# Editing a nanobody against orotate phosphoribosyltransferase

The target is orotate phosphoribosyltransferase from Bacillota.

Target sequence: MFNQSFTVSYPKNPAINLKVVPGHFTTNHFHTNSYLDLDNLKSSATIARSVAVELAAPYLTDTPADTIVCMEGTEVVGAYLAQELMKKGIAYINQVKDIYVVTPASNVHRKLIFHSNTQELIVNRNIILLVSSISSGITLYGALDCLSYYGGRIVGISALFNAFPERHKHKIHSLFTNVNIPDYQIFSPSECPMCKAGYKLDAIIVHDGYIKIQ

Starting nanobody, numbered sequentially like the target: QVKLEESGGGSVQTGGSLRLTCAASGRSVNDFNVGWFRQAPGKEREFVSGINVILIMRGYADSVKGRFTISRDNAKNTVDLQMNSLKPEDTAIYYCAAMDKLTRKFEVENIDYWGQGTQVTVSS

Co-folded model of the target and the binder:
Amino acid sequence: MFNQSFTVSYPKNPAINLKVVPGHFTTNHFHTNSYLDLDNLKSSATIARSVAVELAAPYLTDTPADTIVCMEGTEVVGAYLAQELMKKGIAYINQVKDIYVVTPASNVHRKLIFHSNTQELIVNRNIILLVSSISSGITLYGALDCLSYYGGRIVGISALFNAFPERHKHKIHSLFTNVNIPDYQIFSPSECPMCKAGYKLDAIIVHDGYIKIQ
Amino acid sequence: QVKLEESGGGSVQTGGSLRLTCAASGRSVNDFNVGWFRQAPGKEREFVSGINVILIMRGYADSVKGRFTISRDNAKNTVDLQMNSLKPEDTAIYYCAAMDKLTRKFEVENIDYWGQGTQVTVSS
Repeated sequence: MFNQSFTVSYPKNPAINLKVVPGHFTTNHFHTNSYLDLDNLKSSATIARSVAVELAAPYLTDTPADTIVCMEGTEVVGAYLAQELMKKGIAYINQVKDIYVVTPASNVHRKLIFHSNTQELIVNRNIILLVSSISSGITLYGALDCLSYYGGRIVGISALFNAFPERHKHKIHSLFTNVNIPDYQIFSPSECPMCKAGYKLDAIIVHDGYIKIQ
Repeated sequence: QVKLEESGGGSVQTGGSLRLTCAASGRSVNDFNVGWFRQAPGKEREFVSGINVILIMRGYADSVKGRFTISRDNAKNTVDLQMNSLKPEDTAIYYCAAMDKLTRKFEVENIDYWGQGTQVTVSS
């Protein structure tokens, strides 16, 4: 069946692609009709570098950045992004400084925190927030609240995939959106049409994939 | 029972466009996963495009992605295939196909109802 998994390529560089797996999936926050497999973009050194080139473009000439805060396993992409932003070039604004790459920790209540050794890289620093995917916005707002609490200034938000509505004044730069995956949808569990139709949950989406329910 | 009737086939030149319509009667297109298959001379029937009504997702064969668009009109009880940038390789008989909405795979053996087919010919 061609409603099974399929690949979506980034038009400017088709080596950058993701796999879409149709089904009835749940996260901690919502149900969705698609699992988005972004792992190759985060774990392949070659592809992650190409991803970083594309994500750096909107920042090169006008966005002073001190720290990249990486969420959801984006550290490899984040390291290459820092290097791309520091490259030499006419009018490139970050070419004479170092850019730090950090990941927040979680406490026992799963709140995002920065330990003392990394708080210096947040306080009064220009922050680019890098996330893997933005769907409901819950992870995004949790990260923004954390950075505000520690005194960071958000100068950019980048994602591999973004399905968050454009009702905010924040610009989110991303490789893939609903334009690339027009059928991607999320639902609250109480309003999920797949549940109402009697379609059983196929899997639980987790950090590095999914766990089948049967 | 549902009866499926295709229309909109014909002849066009390379680069042209056609719109196929599958009209369902007897039951709603929402009772089924509805799609299109095609069969070129000397070849087996192959999947082109389909709609999963419960997952709310459309699927396309790799050979037609970006050129073909499938859509459903509940008021007219039809499923359409808009075919753009046609190539000689798209020459085939196109069949409307319906299967139970809980069946996920568009494969010939899973199809419960077939239309009679409509010829599409793309010339050089």

All structures and outcomes here are computed, and none has been measured in an experiment.

## 1. L102I

Q: How does the binder take L102I in CDR3?

A: It comes out far behind the starting design in the prediction. L102 rests against the target's Y199, while the variant cannot be placed reliably. Isoleucine is just as greasy but branches closer to the backbone, so shape may matter here.

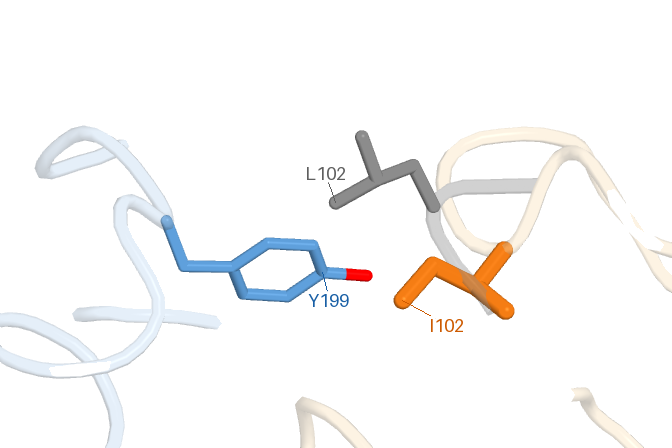
L102I near target Y199, overlaid on the earlier pose, with the old side chain gray, the new one orange and target residues blue. Throughout, dashed lines are the polar contacts of just the one model drawn; the discussion ignores those that don't recur across predictions.

## 2. I54W and F106M

Q: What about I54W in CDR2 with F106M in CDR3?

A: The pair scores far below the start. I54 nestles against target M194, A197 and Y199, and F106 only grazes target M1. Tryptophan may be too bulky for that patch, but the variant has no trustworthy pose, and neither edit is tested alone.

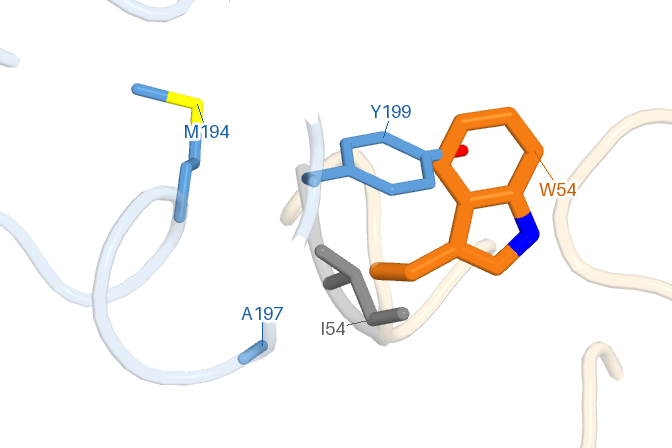
I54W overlaid on the earlier pose, beside target M194, A197 and Y199.

## 3. R104E

Q: What does reversing a CDR3 charge with R104E do?

A: The design falls far behind in the prediction. R104 touches target M1, hydrogen-bonds to Y199 and forms a salt bridge with D202. Glutamate would face that aspartate with a like charge, which may be why no dependable pose emerges.

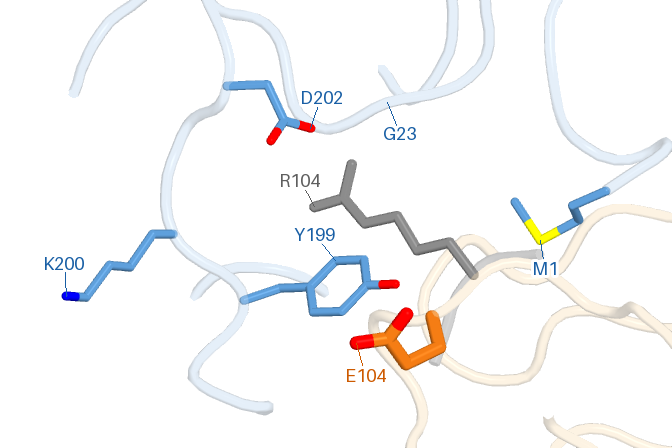
R104E overlaid on the earlier pose, with target Y199, K200 and D202.

## 4. N52F

Q: How does N52F in CDR2 fare?

A: It scores above the start and becomes the current lead. N52 hardly reaches target Y199, whereas F52 lies against P22, and aromatic rings often pair well with proline. Elsewhere, binder F47 meets target Q4, and the backbone of F106 gains a hydrogen bond to Q4.

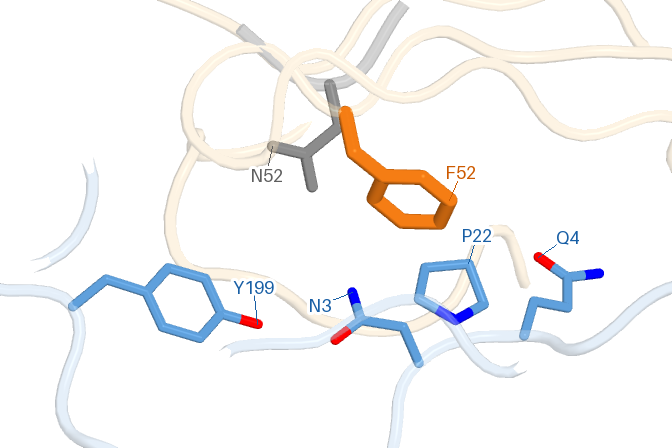
N52F among target N3, Q4, P22 and Y199.

## 5. R58K and K105R

Q: What follows from R58K in CDR2 and K105R in CDR3?

A: Together they come out behind the current lead in the prediction. K58 keeps the backbone hydrogen bond to target D183 but loses arginine's salt bridge, perhaps through its shorter reach. K105 leans on target N3, while R105 merely brushes F2, N3 and Q4. Either loss could contribute.

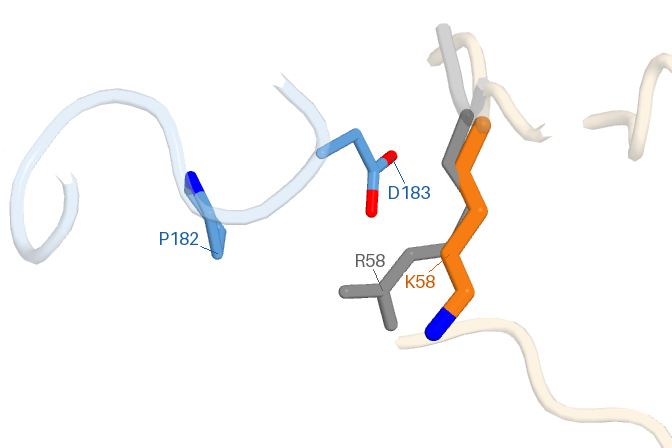
R58K beside target P182 and D183.

## 6. K105L and F106W

Q: How do the CDR3 neighbours K105L and F106W perform?

A: This design scores below the current lead. L105 keeps lysine's contact with target N3. W106 sits against Q4 but lacks the backbone hydrogen bond that F106 makes there, a possible cost that cannot be separated from the effect of K105L.

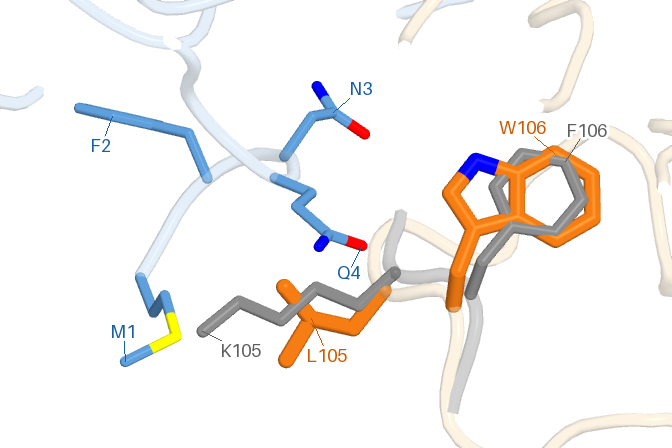
K105L and F106W with target M1, F2, N3 and Q4.

## 7. F52W and K105I

Q: What happens with F52W and K105I?

A: The pair comes out ahead in the prediction and is carried forward as the current lead. W52 keeps target P22, I105 keeps N3, and both now reach Q4. In the binder's framework, D62 and K65 gain hydrogen bonds to target T7 and S9. Fuller coverage of the target's N-terminal stretch may help, though the credit cannot be divided between the edits.

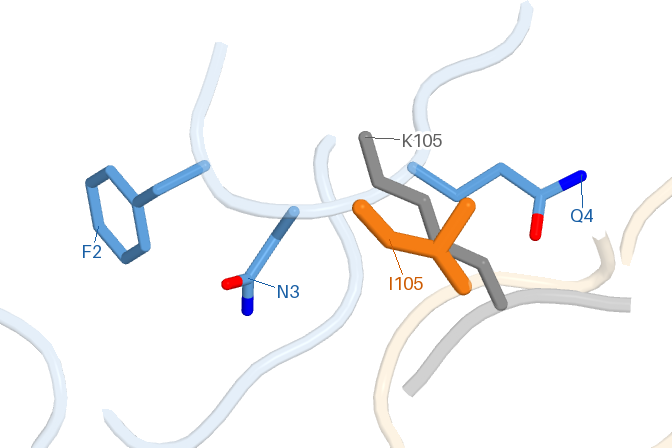
K105I next to target F2, N3 and Q4.

## 8. M57T

Q: Where does M57T in CDR2 leave the design?

A: It lands far below the current lead. M57 spans target P22, N33, S34 and D183, but T57 keeps only P22 and picks up F2. The binder shifts, separating W52 from P22 and D62 from T7. Threonine is probably too short to fill methionine's place.

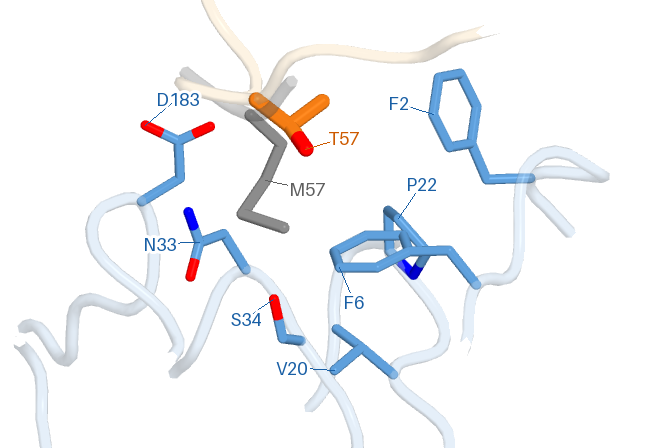
M57T with target F2, P22, N33, S34 and D183.

## 9. R104F and I105R

Q: How does CDR3 respond to R104F with I105R?

A: The prediction puts this design far behind the current lead. In the lead, R104 touches target N3 and Y199, hydrogen-bonds to the K200 backbone and pairs with D202, while I105 covers N3 and Q4. Phenylalanine cannot supply those polar bonds, but with both edits present and the pose uncertain, the cause stays open.

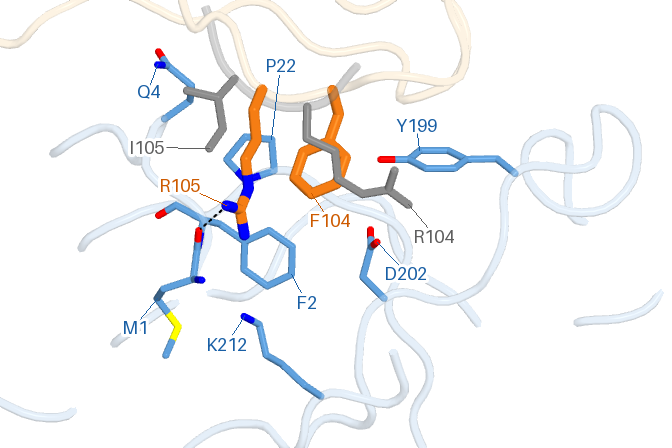
R104F and I105R with target Q4, Y199 and D202.

## 10. R104P and F106L

Q: What comes of R104P and F106L?

A: They score far below the current lead. P104 only skims target Y199 and D202, without arginine's salt bridge or hydrogen bond. The binder moves, and L106 leaves Q4 for F25, D202, Y210 and K212. Proline removes a charge and constrains the backbone, either of which could unsettle the loop, though F106L may contribute too.

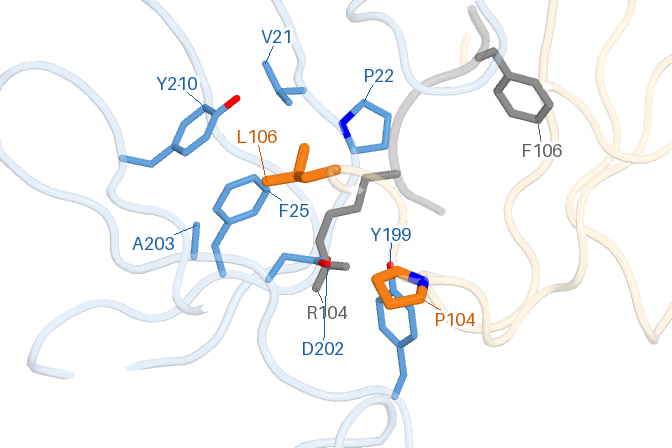
F106L and R104P near target F25, Y199, D202 and Y210, with the old binder overlaid on the new pose.

## 11. L55T and K101R

Q: What is the effect of L55T in CDR2 with K101R in CDR3?

A: The design trails the current lead in the prediction. T55 retains leucine's contacts with target G23, M194 and Y199 and the backbone hydrogen bond to N33, but loses P22, as does binder W52. Position 101 stays on the fringe of Y199 with either residue. Thinner packing around P22 is a plausible, unisolated cause.

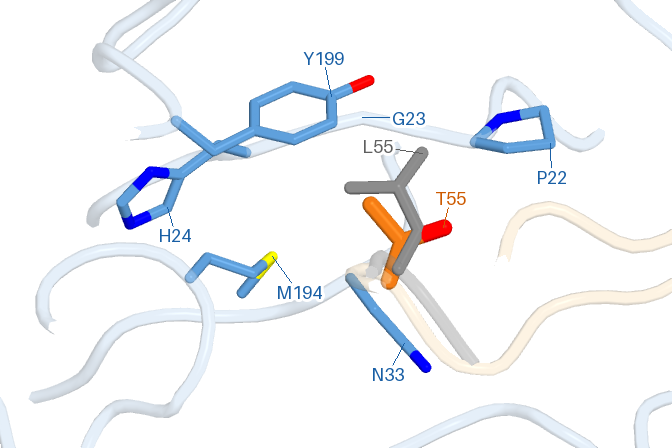
L55T among target P22, G23, N33, M194 and Y199.

## 12. F106N

Q: How does the single edit F106N do?

A: It scores below the current lead. F106 lies against target Q4 and bonds to it through the backbone, whereas N106 meets K212 in a shifted pose. Binder W52 also loses Q4, and I105 loses N3. The phenyl ring may help hold the loop against the target's N-terminus.

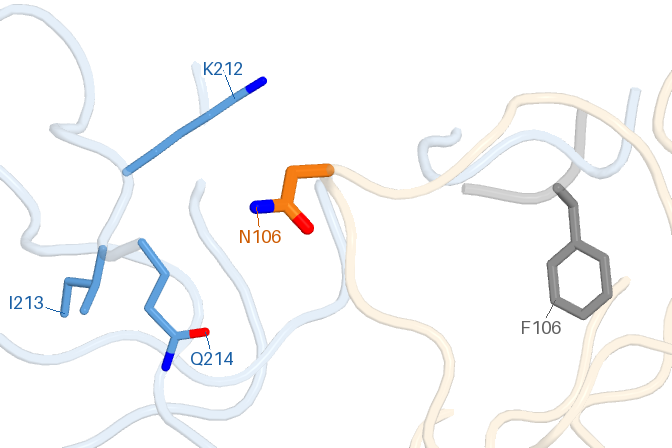
F106N near target K212, I213 and Q214, with the old binder overlaid on the new pose.

## 13. M57F

Q: What does M57F bring to CDR2?

A: It comes out ahead in the prediction and takes over as the current lead. F57 keeps target P22 and D183 and trades the polar N33 and S34 for the hydrophobic F6 and V20. Binder F47 and W52 also close in on F6. This aromatic cluster seems to outweigh lost framework hydrogen bonds from D62 to T7 and from K65 to S9.

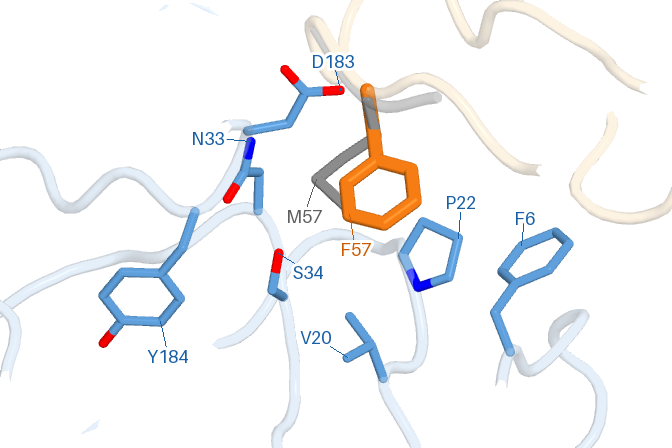
M57F with target F6, V20, P22, N33, S34 and D183.

## 14. I105D

Q: What does an acidic side chain do in I105D?

A: It scores below the current lead. D105 keeps isoleucine's contacts with target N3 and Q4, and both it and binder E107 gain hydrogen bonds to N3. However, R104 loses its packing with N3 and Y199 and its bond to the K200 backbone. The new bonds apparently do not repay that disturbance.

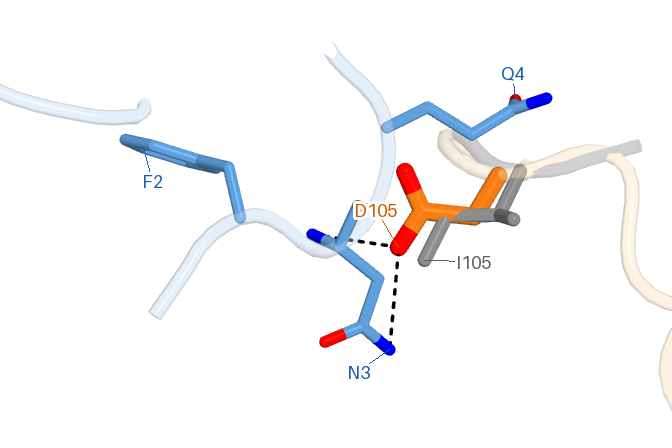
I105D beside target F2, N3 and Q4.

## 15. F57V

Q: How does F57V compare?

A: It finishes far behind the current lead in the prediction. V57 touches target P22 and N33 but gives up F6, V20 and D183. Valine is hydrophobic yet about as small as threonine, suggesting that this site needs size as well.

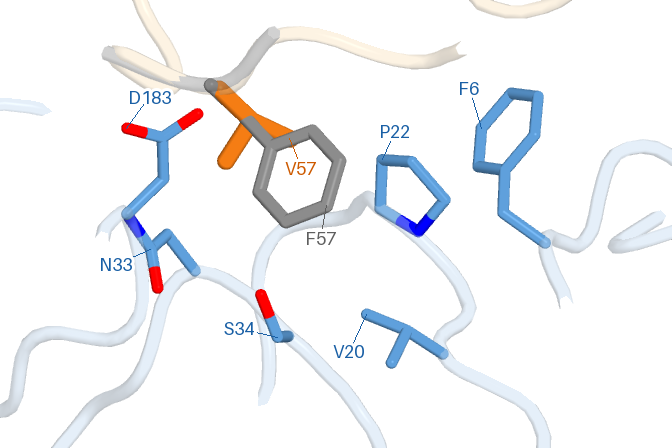
F57V with target F6, V20, P22, N33 and D183.

## 16. I54L and F57Q

Q: What results from I54L with F57Q?

A: The pair scores far below the current lead. L54 keeps target A197 and Y199 but loses M194. Q57 keeps P22 and hydrogen-bonds to S34, while leaving F6, V20 and D183. Both edits shed hydrophobic contact, so either could be responsible.

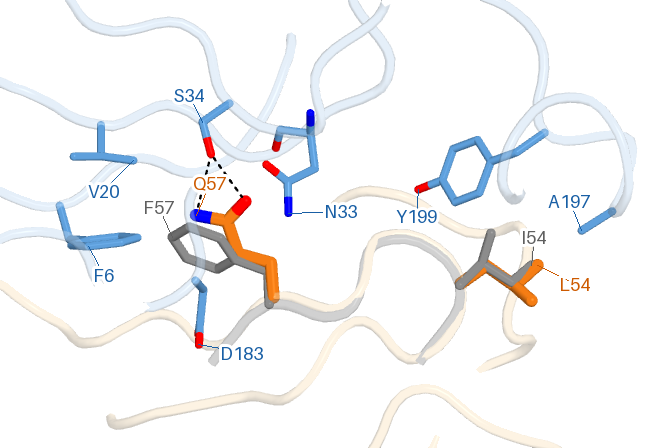
F57Q and I54L with target F6, V20, S34, A197 and Y199.

## What this target wants

Design 13 is the best overall. It carries N52W, M57F and K105I and comes out far ahead of the start, with a confidently predicted interface.

Final sequence: QVKLEESGGGSVQTGGSLRLTCAASGRSVNDFNVGWFRQAPGKEREFVSGIWVILIFRGYADSVKGRFTISRDNAKNTVDLQMNSLKPEDTAIYYCAAMDKLTRIFEVENIDYWGQGTQVTVSS

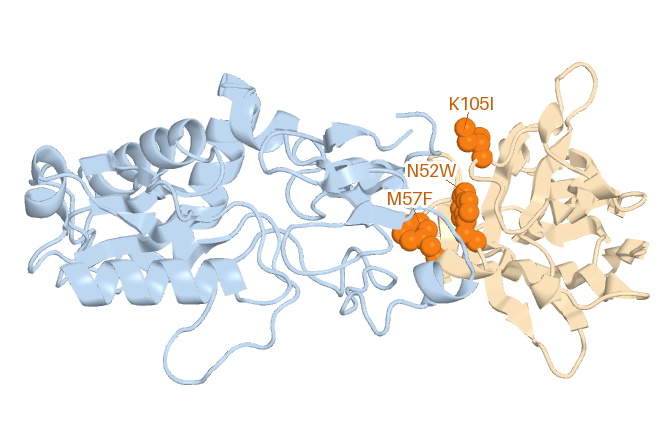
The final complex, with the target pale blue, the binder pale orange and side chains that differ from the start as orange spheres.

The predictions favor large aromatic side chains at binder positions 52 and 57, which join framework F47 in covering the target's F6, V20 and P22. Beside them, they favor keeping the aliphatic I54, L55 and L102 around target Y199, with I54 and L55 also reaching M194.

Arginines suit the target's acidic residues, with R58 facing D183 and R104 facing D202. Along the target's N3 and Q4, the preferred design uses the hydrophobic I105 and F106. Support for I54, L55 and R58 is less direct, since they change only in paired edits.

The predictions argue against small residues at 57, acidic ones at 104 or 105, asparagine at 106 and even the conservative L102I. An added hydrogen bond is no guarantee of progress when it comes with lost packing.